# Fitting an antibody to a PTS EIIA domain

The surface covered by this antibody Fv was mostly helical, with hydrophobic side chains flanked by charged ones, many of them basic. It belonged to a PTS EIIA type-4 domain-containing protein from unclassified Candidatus Riflebacteria. All structures and changes in binding were computed, not measured.

Target sequence: MVGIVVITHGMLSEQMLATASLIMGAPENVHAVTFTARDSLDDLRKNAGTAIEPYLNEGCLVLTDIMGGSATNICVEFMKNEKVEVITGVNLPMLLDAIGRREVAEIKELARKVQESGCKSIINLKEFFEKRAAKKA

Starting design: VH: EVQLVQSGAELKKPGESLKISCKASGYIDDDLKIVWVRQMPGEGLEWMGSIRVEYSAARYSLSFEGRVTFSVDKSTTTAYLQWSSLKVSDSAIYYCARLVQILVLIFFLDPWGQGTLVTVSS VL: DIVMTQSPSSLSASVGDRVTITCRASQSIFVSRNWYQQKPGKAPKVLIYAASLLESGIPSRFSGSGSGSHFTLTISSLQPEDFATYYCQEIRFRKTVTFGQGTKVEIK

Predicted starting complex, target first:
Amino acid sequence: MVGIVVITHGMLSEQMLATASLIMGAPENVHAVTFTARDSLDDLRKNAGTAIEPYLNEGCLVLTDIMGGSATNICVEFMKNEKVEVITGVNLPMLLDAIGRREVAEIKELARKVQESGCKSIINLKEFFEKRAAKKA
Amino acid sequence: EVQLVQSGAELKKPGESLKISCKASGYIDDDLKIVWVRQMPGEGLEWMGSIRVEYSAARYSLSFEGRVTFSVDKSTTTAYLQWSSLKVSDSAIYYCARLVQILVLIFFLDPWGQGTLVTVSS
Amino acid sequence: DIVMTQSPSSLSASVGDRVTITCRASQSIFVSRNWYQQKPGKAPKVLIYAASLLESGIPSRFSGSGSGSHFTLTISSLQPEDFATYYCQEIRFRKTVTFGQGTKVEIK
């Protein structure tokens, strides 16, 4: 089963997983890794490795918060494995799409589609309704 | 502007096999998902399940799992609904519809095919 | 599974009447709630999606509202072409599709 690991600074990863669980129930093989003020960089690397390791043969999608942050930077060693894909800038739509799509998509396609879905989910709501009104006219 | 065109009406006897089709045409900009819906005479709409055309990945409702088979032909963008052994109780109109997904959590069925009337009688 | 209760199951009304059809919502927080119209011998057609969003080409006399325990379809002034059967529907993310039993709107 393809694994999903959300790695963020602070508690963001845990809260995102909790929110996804409200929407679809507790998903299997989805893990949160935090990086709090009490963690060393070695703690982060160890915790990320532990979360990713079970999925190195089937594939692991890693979702991180910010490009250039420690949560993202420690993933460089893990993505040497061709079955590990890392996407930055996680949002709730990305996580939900990943959970749904991993059942049918292989890891490289999963990563590409989840990135696309995350970007497409960011809309200006006012513009969305204006475009629909214009089509009706 | 997607259109779904279904195969014509069928008159069958109990025990016979049947495969009906739903051909999609027009602009399809993502993973096409086809939903099958049964409407028995004088009754409401029943969800039978869905199939993702690109992956040939079917999902069945509990009531229809093991009773029907969904399949696809990717080259013609055609979904199929199949029975191995029809029963009189399978007499109904069968619709296909495209499952639209907007913003991950917004779903509805549009467009619908015109329906295929299946009549099973001895 | 979610059980969809739709009321009334039928109604008689005159042209110009305000008509309201109600569907009992599941307690799920993240579901798509939709309304469809079906005329005799025709396929269903979507009127309202995501509870309140009017599909392109649907007349503005149709509206949808509601959250919490129920959601509604309202026809503000019934027209001759609106005599049909109406279905509510919920679609849960990666789960089931459930329809209401339908409401037949007939001419009084």

Numbering runs sequentially along each chain. Binder residues are marked VH or VL, and unmarked residues belong to the target.

In the starting model, VH Leu103, VH Val104 and VH Leu105 of CDR-H3 lay against Ile123, Pro93, Leu96 and Ile23, while CDR-L1 and CDR-L3 covered Ile23 and Met24. CDR-H2 faced the stretch from Arg101 to Glu109, and CDR-L2 faced Phe129 and Arg132. This was the first working design, the best so far against which new mutations were judged.

## Design 1

With VH Y55R, VL F30R, VL Y49L and VL L53P, predicted binding trailed that of the working design. VH Tyr55 had hydrogen-bonded to Glu109, and framework residue VL Tyr49 to Arg132. VL Phe30 had rested on Ile23, and VL Leu53 on Phe129. The variant could not be placed reliably, perhaps because so many supports changed together.

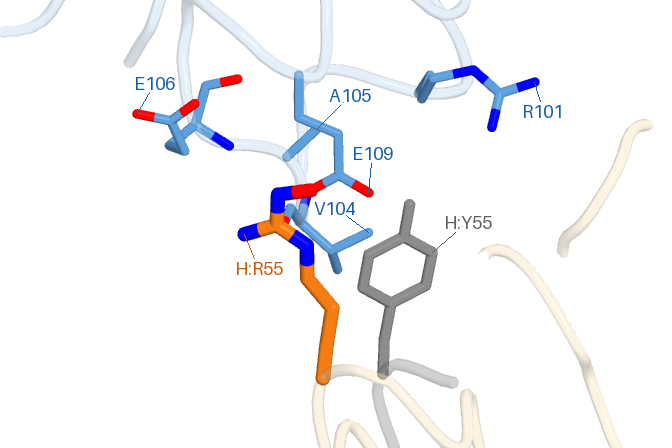
VH Y55R near Arg101, Val104 and Glu109, with the old side chain gray, the new one orange and target residues blue. Each close-up shows one of several predicted models, with close polar atoms joined by dashes; some don't hold up in repeat predictions, and the text doesn't count them.

## Design 2

VH I102L with VL F93Y was predicted to be neutral. In CDR-H3, VH Leu102 grazed Phe128, where isoleucine had made no lasting contact. In CDR-L3, VL Tyr93 kept the phenylalanine's packing against Met24 and Leu96 and added a hydrogen bond to the Leu96 backbone. An extra hydrogen bond need not pay, since its partners must first give up water. Neither mutation was kept.

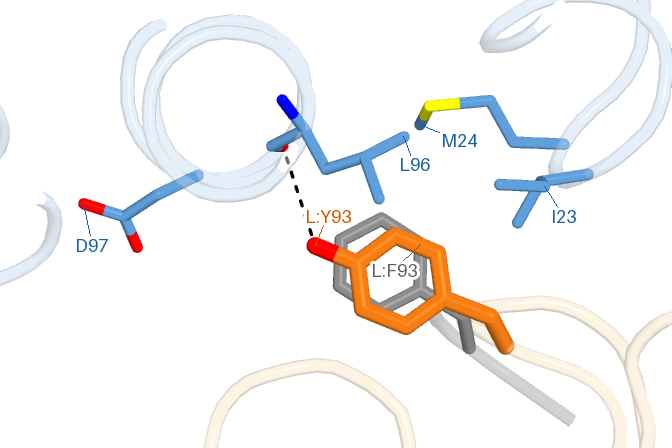
VL F93Y beside Ile23, Met24, Leu96 and Asp97.

## Design 3

The variant with VH R52W, VL F30Y, VL L53I and VL F93Y was predicted to bind far better. VH Arg52 had sat near the like charge of Arg101, whereas tryptophan packed against Arg101 and Val104, plausibly replacing repulsion with a broad contact. Nearby, VH Tyr55 gained a hydrogen bond to Arg101 and contact with Ala105.

VL Tyr30 reached Leu22 as well as Ile23, VL Tyr93 again bonded to the Leu96 backbone, and VL Ile53 only brushed Phe129. No single mutation could take the credit, and all four entered the working design.

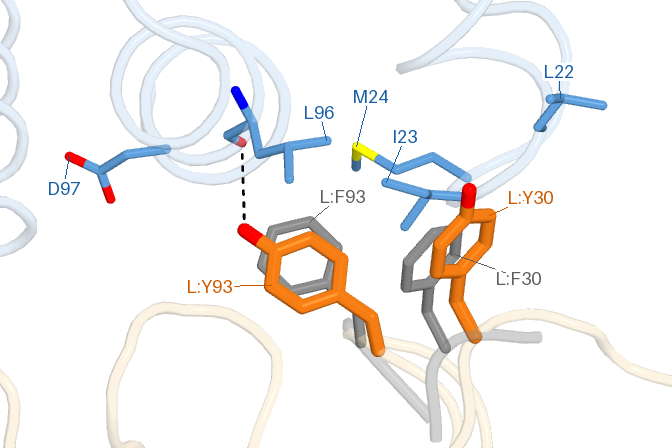
VL F93Y and VL F30Y with Leu22, Ile23, Met24 and Leu96.

## Design 4

For VH D30E with VH D31H, both in CDR-H1, the computed verdict was unfavorable. VH Glu30 kept the salt bridge to Lys113 but traded one acidic neighbor, Glu109, for another, Glu116. VH His31 hardly reached Arg101, with which aspartate had formed a salt bridge. That lost charge pair may explain the decline.

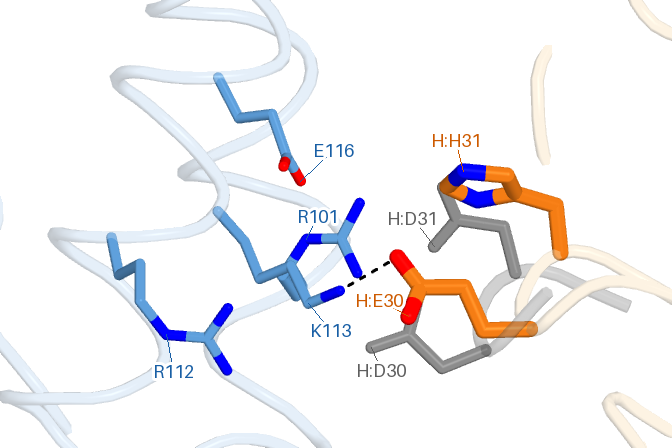
VH D30E and VH D31H near Arg101, Lys113 and Glu116.

## Design 5

With VH W52F and VH V104P, predicted binding resembled that of the working design. The smaller VH Phe52 retained little of tryptophan's contact with Arg101 and Val104, and VH Tyr55 lost its bond to Arg101. VH Pro104 kept contact with Pro93 and added Ser121. Gain and loss may have canceled, and the pair was set aside.

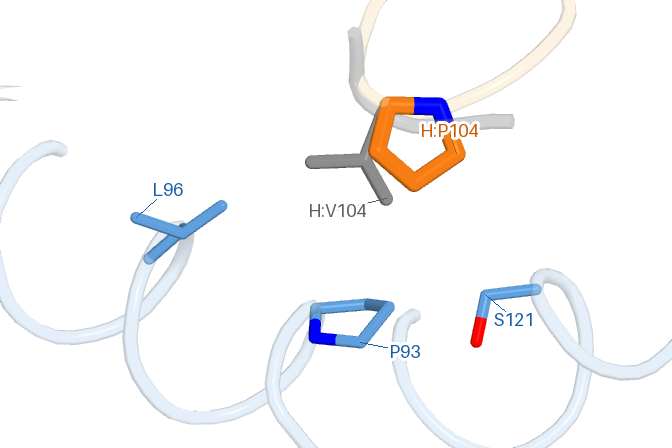
VH V104P beside Pro93, Leu96 and Ser121.

## Design 6

Together, VH D30S, VH D31Q, VL Y30D and VL E55I were predicted to be strongly detrimental. They removed acids that had paired with Lys113, Arg101 and Arg132, and put a charge where a ring had covered Leu22 and Ile23. No dependable binding arrangement emerged, so poorer charge matching and lost packing were only suspected causes.

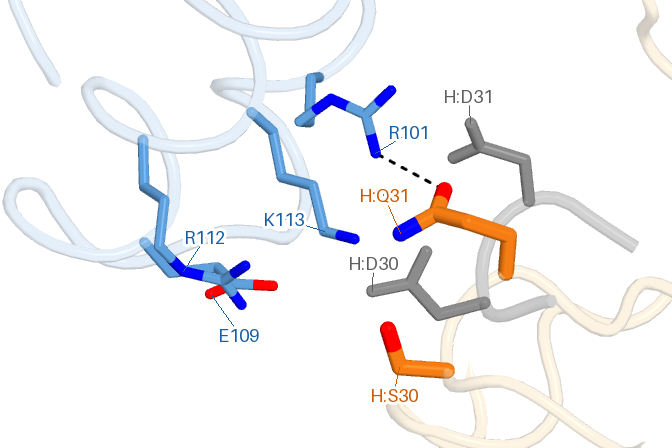
VH D30S and VH D31Q near Arg101, Glu109 and Lys113.

## Design 7

The variant carrying VH D30E, VH Y55L, VL E55Y and VL K95M was expected to bind far worse. Leucine could not supply the hydrogen bonds of VH Tyr55 to Arg101 and Glu109, nor could tyrosine form the salt bridge of VL Glu55 to Arg132. VH Asp30 had paired with Lys113, while VL Lys95 had only skimmed Met24. The variant's placement was too uncertain to read new contacts.

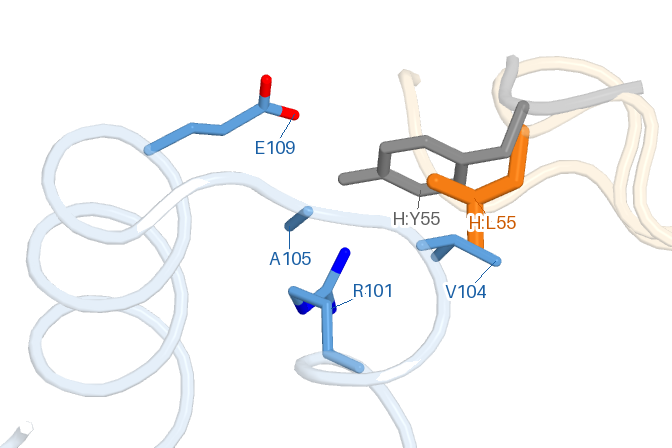
VH Y55L near Arg101, Val104 and Glu109, with the variant laid onto the earlier design's pose.

## Design 8

For VH D30T, VH K33H, VH V100E and VH I102L, the predicted verdict was favorable. VH Thr30 hydrogen-bonded to Lys113, replacing a salt bridge but also removing an acid near Glu109. VH Leu102 extended its packing from Phe128 to Arg132, and VH Leu103 gained Phe128. VH Glu100 just reached Arg132, and VH position 33 made no persistent contact before or after.

Better charge balance and packing may have outweighed losses elsewhere, including the backbone bond of VL Tyr93. All four mutations joined the working design.

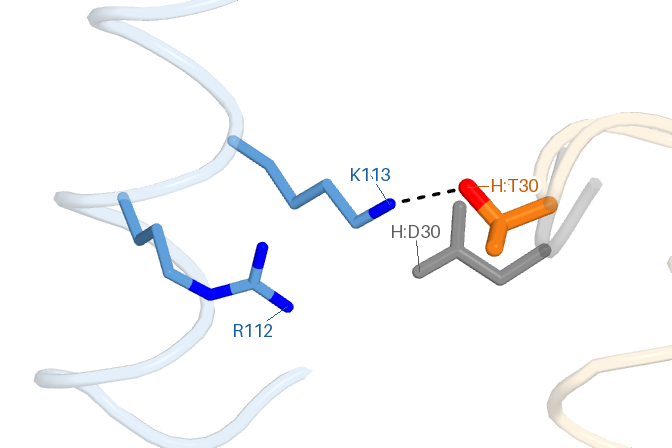
VH D30T beside Arg112 and Lys113.

## Design 9

With VH L102Q, VH V104Y, VL Y30W and VL R94H, predicted binding fell behind the working design. VH Tyr104 added a hydrogen bond to Ser117, and VL His94 bonded to the Met24 backbone, a contact VL Lys95 lost. However, VH Gln102 gave up Arg132, VL Trp30 gave up Leu22, and VL position 94 lost its salt bridge to Asp97. The new bonds apparently did not compensate.

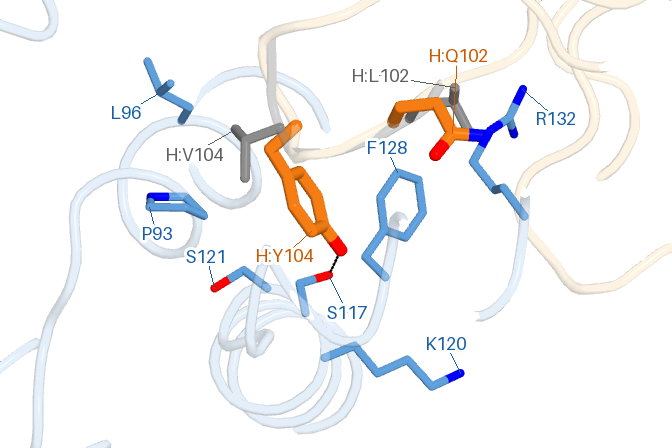
VH V104Y and VH L102Q with Pro93, Ser117, Ser121, Phe128 and Arg132.

## Design 10

VH Y55R with VL K95R was computed to be highly detrimental. VH Arg55 formed a salt bridge with Glu109 but lacked tyrosine's packing against Arg101, Val104 and Ala105 and its bond to Arg101. VH Trp52 also lost Arg101, and VL Arg95 did not maintain lysine's bond to the Met24 backbone. Charge pairing seemed a poor substitute for a well-seated ring.

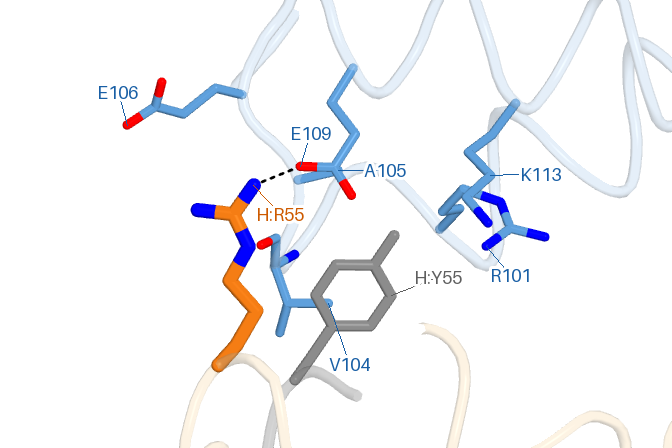
VH Y55R among Arg101, Val104, Ala105 and Glu109.

## Design 11

The variant with VH Y55V, VH L102Y, VL Y30D and VL Y49F was predicted to bind worse. VH Val55 held only Val104, VH Tyr102 kept Phe128 but lost Arg132, and VL Asp30 scarcely met Ile23. VL Phe49 lacked the hydroxyl that had bonded to Arg132. The binder also shifted, which made individual effects hard to separate.

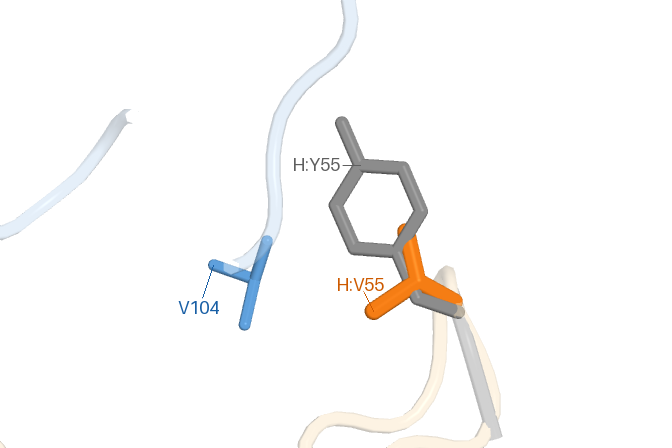
VH Y55V beside Val104, with the old binder laid onto the new pose.

## Design 12

For VH Y55L with VL Y30L, the computed verdict was strongly unfavorable. One tyrosine had bridged Arg101 and Glu109, and the other had covered Leu22 and Ile23. The variant found no convincing position on the target, suggesting that hydrophobicity alone could not replace the reach or polarity of at least one of them.

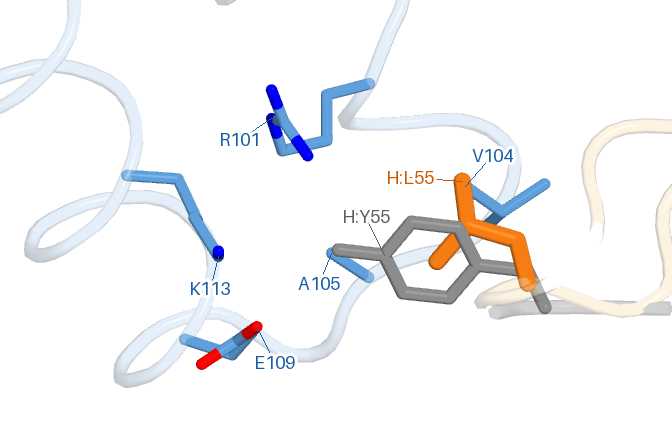
VH Y55L near Arg101, Val104 and Glu109, with the variant superimposed on the earlier design's pose.

## Design 13

With VH Y55E and VL E55D, predicted binding lagged far behind the working design. VL Asp55 preserved the salt bridges to Arg132 and Lys136. VH Glu55, however, lost tyrosine's packing and hydrogen bonds and brought a negative charge close to Glu109. It was therefore the likelier cause, and new salt bridges elsewhere did not rescue the variant.

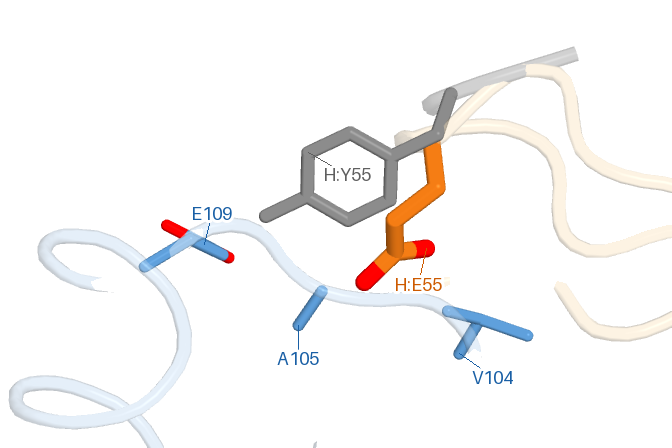
VH Y55E near Val104, Ala105 and Glu109, with the old binder laid onto the new pose.

## Design 14

The combination of VH T30W, VH D31W, VH Y55F and VL Y30W was predicted to be very harmful. The CDR-H1 tryptophans packed against Glu109, Arg101, Ala105 and Lys113, but replaced a hydrogen bond to Lys113 and a salt bridge to Arg101. VH Phe55, lacking a hydroxyl, held only Val104, and VL Trp30 lost Leu22. Bulk seemed unable to replace polar partners on this charged surface.

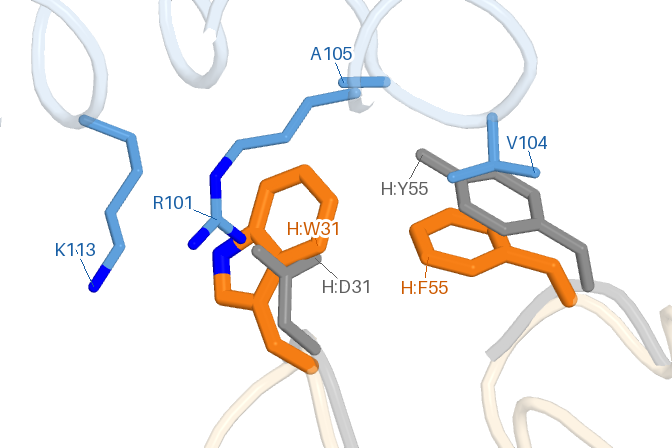
VH Y55F and VH D31W with Arg101, Val104, Ala105 and Lys113, the old binder laid onto the new pose.

## Design 15

The VH Y55W and VH V104L variant was modelled as binding far worse. VH Leu104 exchanged Ser121 for Leu96 and Asp97 while keeping Pro93. VH Trp55 packed against Val104, Ala105 and Glu109 but made neither of tyrosine's hydrogen bonds, again suggesting that a ring alone was insufficient there.

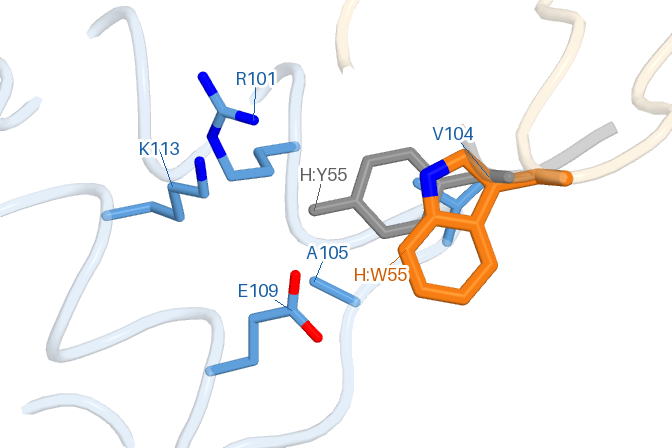
VH Y55W among Arg101, Val104, Ala105 and Glu109.

## Design 16

For VH L102M, VL Y49L, VL R92W and VL Y93S, the predicted verdict was unfavorable. VL Trp92 bonded to the Ile23 backbone and packed against Met24, much more than arginine had done. Yet VL Ser93 surrendered most of tyrosine's contact with Met24 and Leu96, and both VH Met102 and VL Leu49 lost Arg132. VL Arg94 also lost its salt bridge to Asp97. These losses probably outweighed the gain.

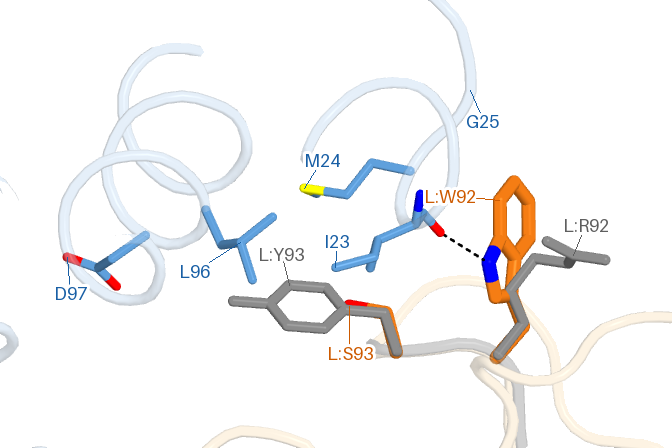
VL R92W and VL Y93S with Ile23, Met24 and Leu96.

## Design 17

With VH F108I and VL R94K, predicted binding surpassed that of the working design. VH position 108, in CDR-H3, only grazed Arg132 before and after. VL Lys94 gave up arginine's salt bridge to Asp97 but also its closeness to the like charge of Arg101. Reduced repulsion may have helped, though the contacts did not clearly explain the gain. Both mutations were kept.

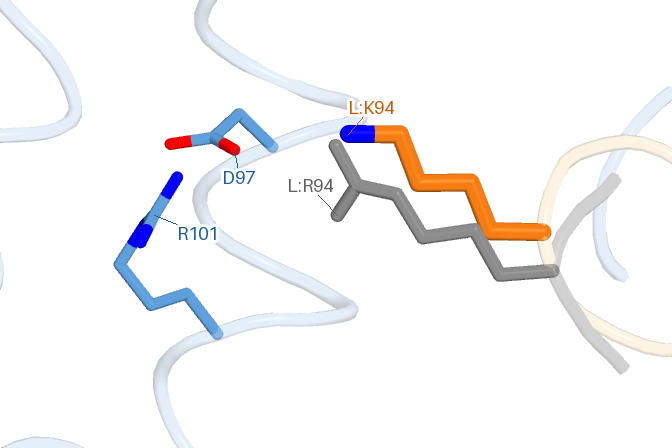
VL R94K near Asp97 and Arg101.

## The final design

Design 17 was the best overall, with a confidently modelled interface and far better predicted binding than the start. It carried VH D30T, K33H, R52W, V100E, I102L and F108I, together with VL F30Y, L53I, F93Y and R94K.

Final sequence: VH: EVQLVQSGAELKKPGESLKISCKASGYIDTDLHIVWVRQMPGEGLEWMGSIWVEYSAARYSLSFEGRVTFSVDKSTTTAYLQWSSLKVSDSAIYYCARLEQLLVLIFILDPWGQGTLVTVSS VL: DIVMTQSPSSLSASVGDRVTITCRASQSIYVSRNWYQQKPGKAPKVLIYAASILESGIPSRFSGSGSGSHFTLTISSLQPEDFATYYCQEIRYKKTVTFGQGTKVEIK

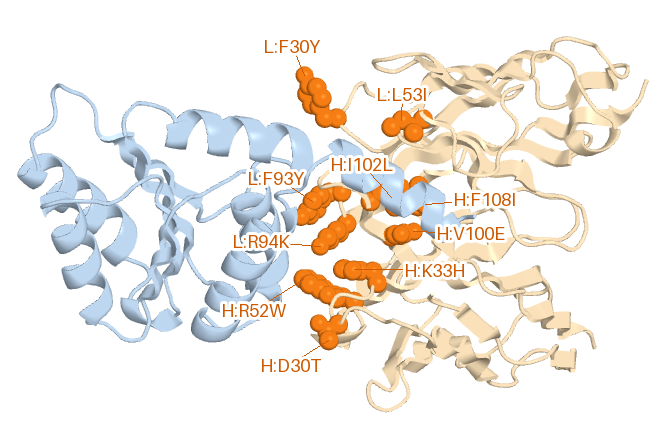
The final complex, with the target pale blue, the binder pale orange and side chains that differ from the start as orange spheres.

## What the target wants from a binder

The predictions favored tyrosine at VH 55, packing against Val104 and Ala105 while hydrogen-bonding to Arg101 and Glu109. Every design that replaced it fared worse, although none changed it alone. Beside it, they favored an aromatic residue at VH 52 against Arg101.

They also favored hydrophobic side chains at VH 102 to 105, covering Phe128, Leu125, Ile123, Pro93 and Ile23, and tyrosines at VL 30 and VL 93 over Leu22, Ile23, Met24 and Leu96. Around these, acids met the target's bases: VH Asp31 with Arg101, VH Glu54 with Lys113, VH Glu100 and VL Glu55 with Arg132, and VH Asp110 with Lys136.

With the caution that mutations always came in groups, the predictions argued against arginine close to Arg101, added negative charge beside Glu109, charged residues at VL 30, and trading well-placed polar contacts for bulk.